Amino acid replacements in an antibody Fv

The target is a polymerase nucleotidyl transferase domain-containing protein: MAAPVKNLTKDALSKVVTKIVEHFQPEKIILFGSHAWGEPTTYSDVDILVVMDVEGSLIRKEAEISRIARPKLVPMDIIVRTPEQIHYRLKIGDPFIQRIIREGEVLYERRVKEWVAKAEGDY

The starting Fv, with VH and VL each numbered sequentially: VH: EVQLLESGGGLVQPGGSLRLSCAASGFTFSYGAMSWVRQAPGKGLEWVSSIIPAIDETYYADSVKGRFTISRDNSKNTLYLQMNSLRAEDTAVYYCARKVRDPSQGGLRTIVWGQGTTVTVSS VL: QAVLTQPASLSASPGASASLTCTLRSGIRVDYYDIYWYQQKPGSPPQYLLRYLFDSLKQQGSGVPSRFSGSKDASANAGILLISGLQSEDEADYYCMILQVPEYVFGGGTKLTVL

Predicted starting complex, target first:
């Protein structure tokens, strides 16, 4: 039996990634949670971290991205963090962020451009 | 056990063509960058090409641009490198590399390398 | 304009320590990059040793002895591979690497000789 959740998740992930990249130009998109490191069920949320620069409210940006990219048939949680927040949280050993970076599936990474003011590294 | 197996290497004349394949087993899928890296006899490691699967963006080292084409077949979990207009300096062992979840490393996603396939370009 | 610079060779005595450096080009800060280290013996493919971002986020390769460790020297803008208690089998070529997505950027390698 091909699990309908797994097949739908593959299609949904490709569409979500494409939409997020086209509209928001993020630095990185990472799948985490049970779909990345566990045994997902039909009811398991697809957990997505979007790493990008945000001017203003992260909550508003999360809502905006969800509105544009969230698929109707797949339960999905989208969280947004800035590269600086990720770097800081990794440095202090935040276990939630560490697990996402260590065990998450990177769905998209933006090409690293020559850095004039800041360098971005492999998370 | 995750395994990558390169194939398609051989002896070819300058100006000739070869297609390398990298078949993956032991994991369901990987959305991370999939890459080719080569090592010429007695030389160091050189990145050749990468593909970002979610958006099918491809990238090449300057030394191979216009001559090599990276591609993938998601249904076969296989990465390809089409090499045209081969030159003597393309002689090398070619490795494929992918980030995969490694249970022996606590689930950390690590870069897994194949054993390599040898390409020899000589007349 | 090499992105990563490694000394071409290094010699050390059995039982001593070797400190292998991987210096990033000016304008690329070592603090922001995982530094990957690989060992290659003659006639063999490179073998993953370890990677290091911070003390709180590092990873030893499977089966790699604890006498191999990674660190960074921020003032020198360099990653460091420390090999303590050197053994004759540690004689090899050592490569560092960073990911400048989408490319794998390698250093030129250091040949370690154990005398």

Structures and outcomes alike are computed rather than measured, with each change judged from its predicted interface.

1. How would you characterise the impact of VH Glu57 to Arg on the bound state? The predicted bound state is greatly stabilised. In CDR-H2, glutamate has no lasting contact with the target. Arginine reaches a target helix and hydrogen bonds to Ser14, at both backbone and side chain, and to Thr18. Its length and multiple donor groups probably let it bridge neighbouring helical turns as glutamate cannot. This mutant becomes the parent sequence.

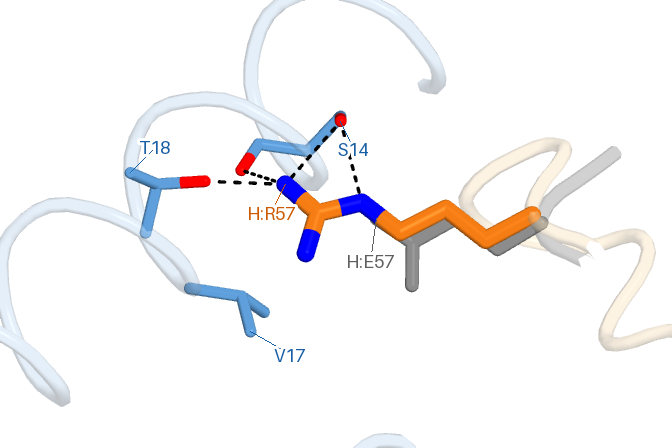
VH Glu57 to Arg beside target Ser14, Val17 and Thr18, with the old binder laid onto the new pose, the old side chain gray, the new one orange and target residues blue. Throughout, dashed lines are the polar contacts of just the one model drawn; only those that persist from model to model count as bonds in the text.

2. Does VH Gly106 to Gln leave binding unchanged? Yes, predicted binding is essentially unchanged. This CDR-H3 glycine only grazes target Arg102 and Glu103, and glutamine does no more, although its amide could in principle hydrogen bond to either. Elsewhere, VL Leu57 loses its contact with target Gln98. We keep glycine.

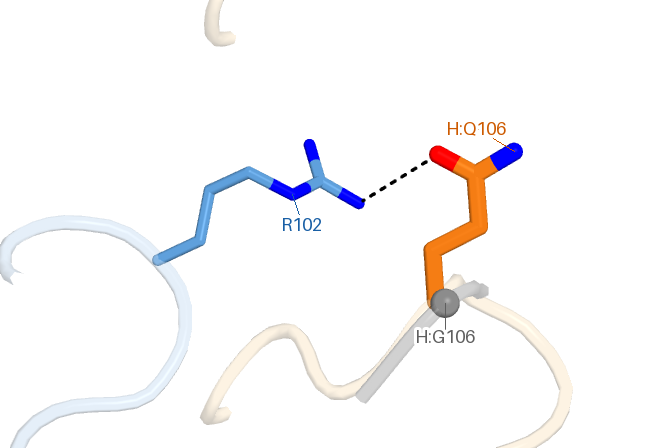
VH Gly106 to Gln, shown with target Arg102.

3. Which better describes the VH Arg101 to Tyr mutant: a stronger binder than the parent sequence, or a weaker one? A weaker one, by prediction. From CDR-H3, arginine rests against target Trp37 and forms a salt bridge with target Glu103, despite the nearby positive charge of target Arg99. Tyrosine holds no consistent contact, and VH Gln105 and Arg109 also lose hydrogen bonds to the target. Arginine's charge pairing may therefore steady the whole loop, and we retain it.

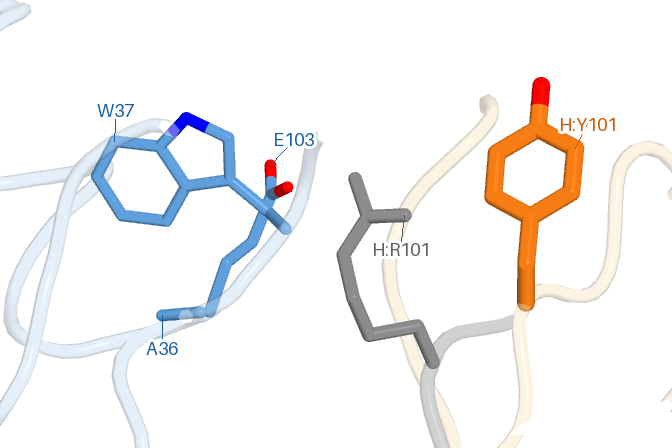
VH Arg101 to Tyr, with target Ala36, Trp37 and Glu103.

4. Will VH Ile55 to Gln let the binder engage the target more strongly? No, it is predicted to engage far less strongly. This CDR-H2 isoleucine nestles against target Leu13, Ser14 and Leu107, whereas glutamine merely brushes target Ser14 and Thr18. The binder shifts: VH Tyr31 and Tyr59 pick up contacts, but VH Arg57 loses its hydrogen bond to target Thr18, and VH Arg109 its bond to target Ala36. A polar amide seems a poor match for a patch built from leucines. Isoleucine stays.

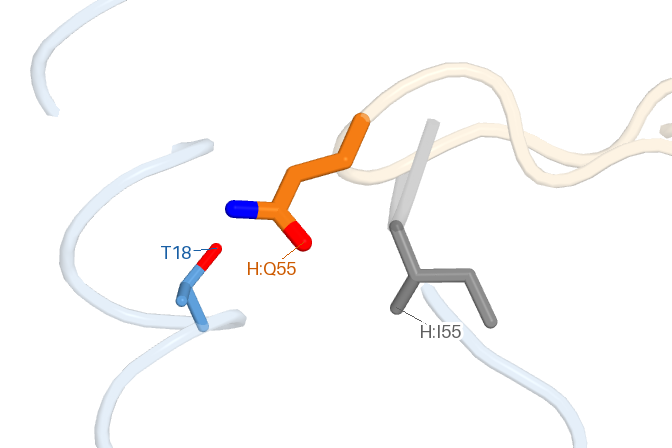
VH Ile55 to Gln near target Thr18, with the old binder laid onto the new pose.

5. If VH Gly32 to Lys goes into the binder, is the complex more or less stable? The modelled complex is less stable. Glycine, in CDR-H1, hardly meets target Glu105, while lysine forms a salt bridge with it and hydrogen bonds to the backbone of target Ala36. Elsewhere, VL Gln100 gains contact with target Glu109, but VH Gln105 loses its backbone hydrogen bond to target Arg102. Fitting a large side chain here may cost more than the new contacts repay, so glycine remains.

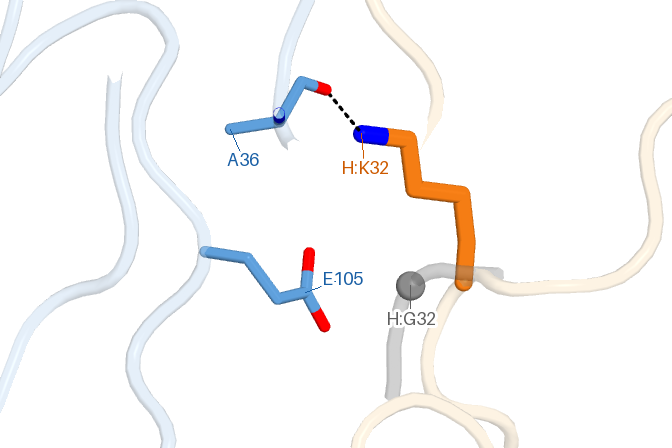
VH Gly32 to Lys, with target Ala36 and Glu105.

6. Can you tell me if VH Tyr31 to Asn, together with VL Phe54 to Trp, compromises binding? Predicted binding is intact, at about the same level. VH Tyr31 in CDR-H1 only skims target Lys10 and Glu105, and asparagine skims just the latter. In CDR-L2, tryptophan lies against target His87 and Leu90 as phenylalanine does, suggesting that either aromatic side chain can cover this helix face. Neither replacement is carried forward.

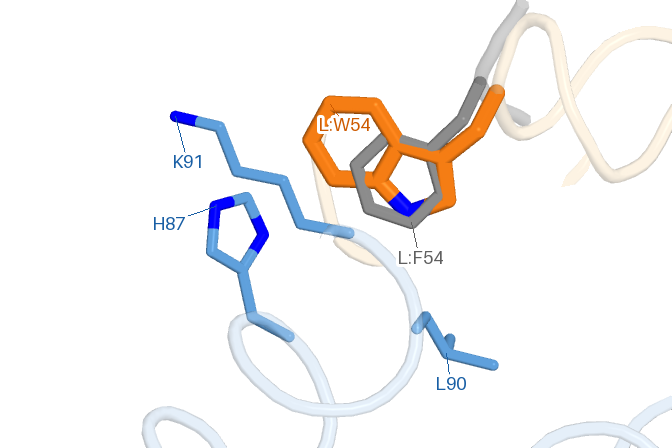
VL Phe54 to Trp, with target His87, Leu90 and Lys91.

7. What impact do VH Tyr31 to Ser and VL Asp31 to Glu together have on the bound state? The computed bound state is stabilised. Serine, like tyrosine, has only a glancing contact with target Glu105, and the CDR-L1 glutamate leans on target His87 just as aspartate does. VH Arg109 even loses its salt bridge with target Glu105. The contacts do not explain the gain, and we cannot credit either replacement alone. Both enter the parent sequence.

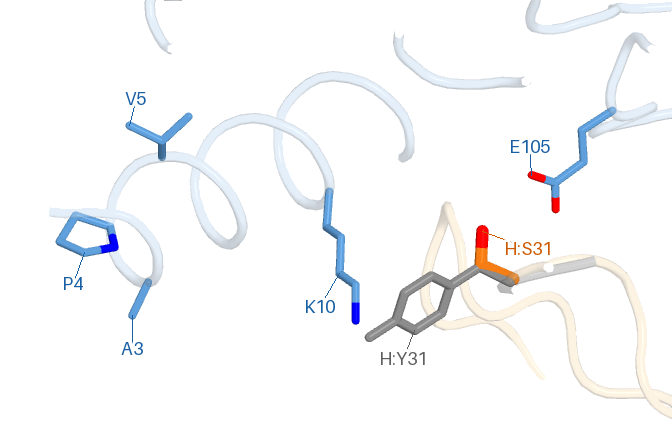
VH Tyr31 to Ser, with target Ala3, Pro4, Val5, Lys10 and Glu105.

8. Does pairing VH Ser31 to Tyr with VH Arg57 to Glu leave binding unchanged? No, predicted binding falls steeply. VH position 31 stays at the fringe of target Glu105. At VH position 57, glutamate keeps a hydrogen bond to target Ser14 but lacks arginine's bonds to that residue's backbone and to target Thr18; a carboxylate cannot donate to a backbone carbonyl. Given the first mutant, losing arginine is probably the main cost, though tyrosine may contribute. The parent sequence stands.

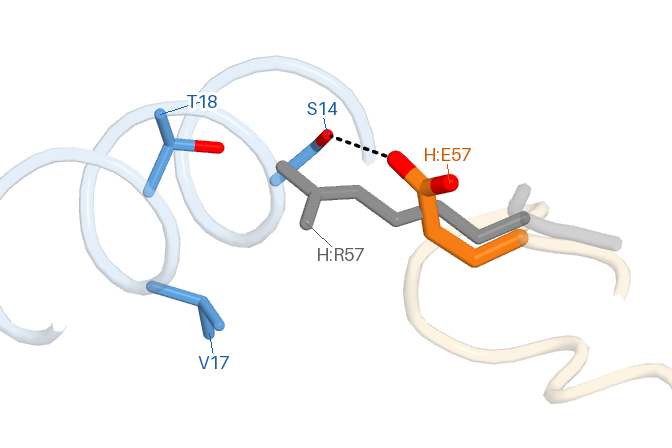
VH Arg57 to Glu, with target Ser14, Val17 and Thr18.

9. Is the VL Leu57 to Met mutant a stronger binder than the parent sequence, or a weaker one? Neither; it is expected to bind about equally. Leucine in CDR-L2 sits against target Leu90, Gln98 and Arg102. Methionine keeps the first two contacts, while VL Glu31 slips from target His87. One hydrophobic side chain apparently stands in for another of similar size, without benefit. We keep leucine.

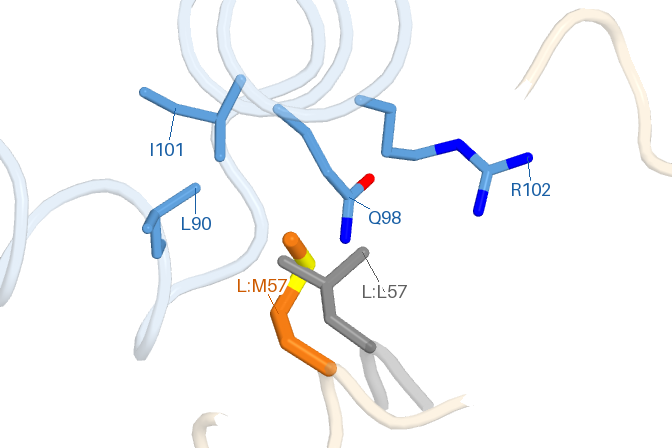
VL Leu57 to Met, with target Leu90, Gln98, Ile101 and Arg102.

10. Will VH Arg101 to His let the binder grip the target more strongly? No, less strongly in the prediction. Histidine touches target Glu103 but reproduces neither arginine's salt bridge to it nor the packing with target Trp37. VH Gln105 and Arg109 again lose contacts, although VL Arg25 gains a hydrogen bond to the backbone of target Lys113. With both tyrosine and the mostly neutral histidine falling short, this site appears to want reach and positive charge. Arginine stays.

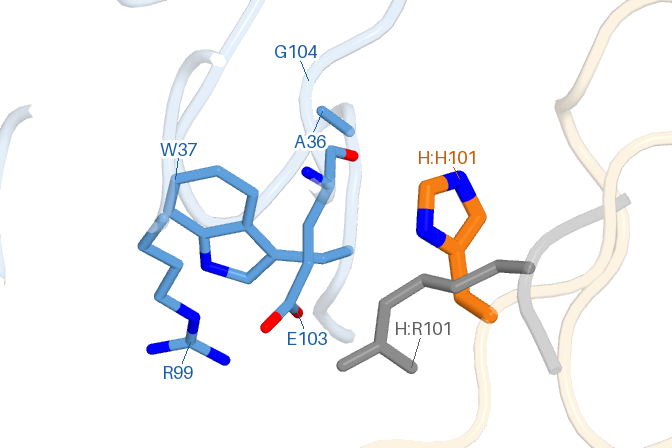
VH Arg101 to His, with target Ala36, Trp37, Arg99, Glu103 and Gly104.

11. If we put VH Ala33 to Leu into the binder, is the complex more or less stable? More stable, as modelled. Both residues make only marginal contact with target Glu105 from CDR-H1, and VL Val101 loses a hydrogen bond between its backbone and that of target Glu109. These contacts leave the improvement unexplained. Leucine might support the binding loops from within the antibody, but that is conjecture. This mutant becomes the parent sequence.

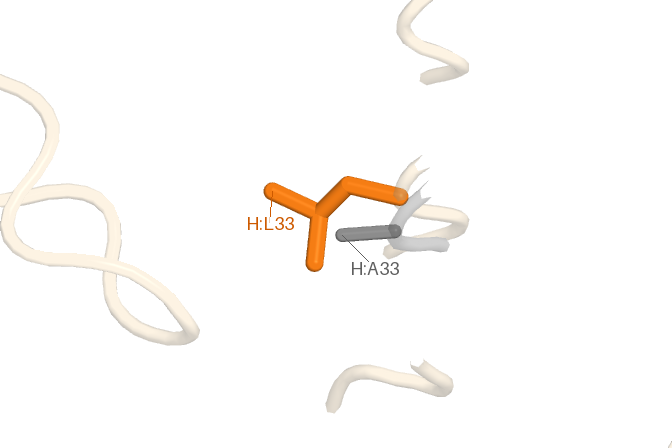
VH Ala33 to Leu, with no target residue close enough to be drawn.

12. Would you say that VH Gly32 to Tyr compromises binding? Yes, predicted binding is compromised. The ring presses against target Glu105, which glycine scarcely reaches, yet added contact again accompanies a poorer result. Lysine and tyrosine differ in chemistry but are both large, so the loop plausibly needs glycine's small size or backbone freedom. We retain glycine.

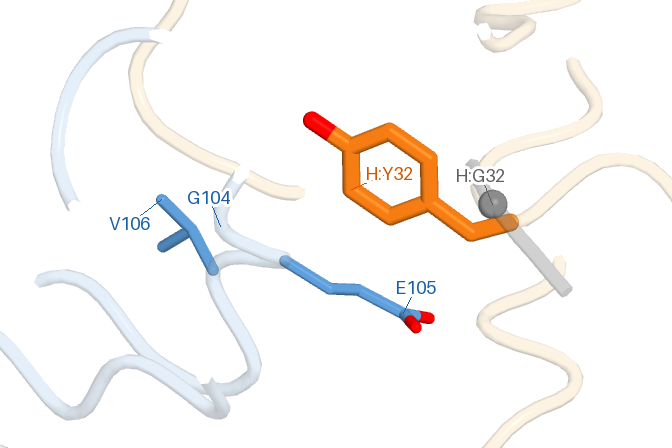
VH Gly32 to Tyr, with target Gly104, Glu105 and Val106.

13. How would you describe the effect of VH Ala54 to Arg on the bound state? The predicted bound state is practically unaltered. Alanine in CDR-H2 lightly touches target Lys10, Leu13, Leu31, Glu105 and Leu107. Arginine packs against all but the lysine, forms a salt bridge with target Glu105 and hydrogen bonds to the backbone of target His35. VH Asp56 gains contact with target Lys10, while VH Ile52 loses target Leu107. That loss, or the cost of burying a charge, may cancel the gains. Alanine remains.

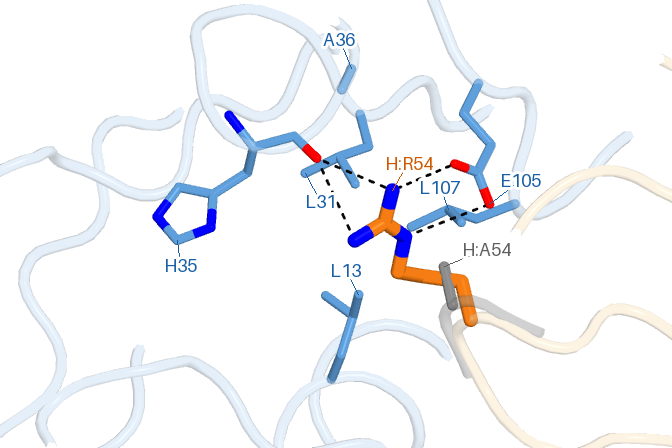
VH Ala54 to Arg, with target Leu13, Leu31, His35, Ala36, Glu105 and Leu107.

14. Does VL Gln100 to Trp leave binding as it is? Yes, computed binding is about the same. Glutamine in CDR-L3 passes loosely along target Glu109 through Val112. Tryptophan settles against target Glu109 and Arg111, hydrogen bonds to the backbone of target Arg110, and bonds through its own backbone to target Arg111. The contacts do not reveal why this closer fit brings no advantage. We keep glutamine.

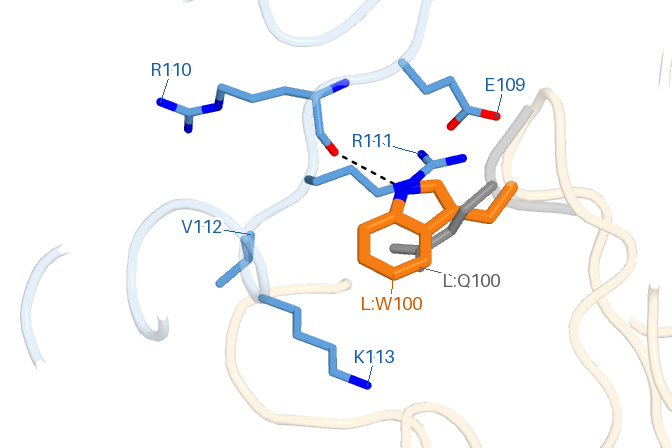
VL Gln100 to Trp, with target Glu109, Arg110, Arg111, Val112 and Lys113.

15. Which describes the mutant combining VH Ile52 to Ser and VL Phe54 to Ser: stronger than the parent sequence, or weaker? It is predicted to be far weaker. In the parent sequence, VH Ile52 in CDR-H2 meets target Leu107, and VL Phe54 covers target His87, Leu90 and Lys91. The mutant cannot be placed reliably on the target, so its contacts are unknown. Small polar serines presumably give up hydrophobic packing at both sites, but we cannot divide the blame. Neither is kept.

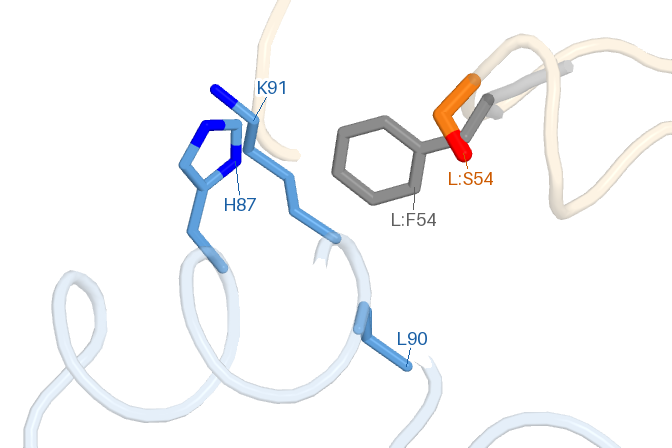
VL Phe54 to Ser near target His87, Leu90 and Lys91, with the mutant laid onto the earlier design's pose.

The best design of the series is mutant 11, which carries VH Tyr31 to Ser, VH Ala33 to Leu, VH Glu57 to Arg and VL Asp31 to Glu. It has a confidently modelled interface and is predicted to bind far better than the starting Fv.

Its sequence is: VH: EVQLLESGGGLVQPGGSLRLSCAASGFTFSSGLMSWVRQAPGKGLEWVSSIIPAIDRTYYADSVKGRFTISRDNSKNTLYLQMNSLRAEDTAVYYCARKVRDPSQGGLRTIVWGQGTTVTVSS VL: QAVLTQPASLSASPGASASLTCTLRSGIRVEYYDIYWYQQKPGSPPQYLLRYLFDSLKQQGSGVPSRFSGSKDASANAGILLISGLQSEDEADYYCMILQVPEYVFGGGTKLTVL

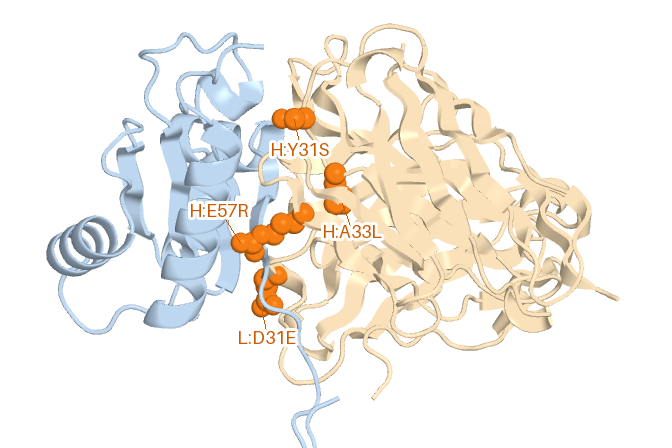
The whole final complex, with the target pale blue, the binder pale orange and the side chains that differ from the start as orange spheres.

What, then, does this target want from a binder? The predictions favor arginine at VH 57, donating hydrogen bonds to target Ser14 and Thr18, and at VH 101, meeting target Trp37 and Glu103. They favor a hydrophobic side chain at VH 55, against target Leu13 and Leu107. Evidence from paired replacements also supports a hydrophobic residue at VH 52 and an aromatic one at VL 54, over target His87 and Leu90. VH Arg109, never replaced here, ties CDR-H3 to the target backbone. Leucine at VH 33 is preferred too, as is VH Ser31 together with VL Glu31, though their contacts do not show why.

The predictions argue against glutamate at VH 57, glutamine at VH 55, tyrosine or histidine at VH 101, and serines at both VH 52 and VL 54. They offer no reward for extra contacts at VH 54 or VL 100, and at VH 32 they favor keeping glycine over a large side chain, even one that touches more of the target.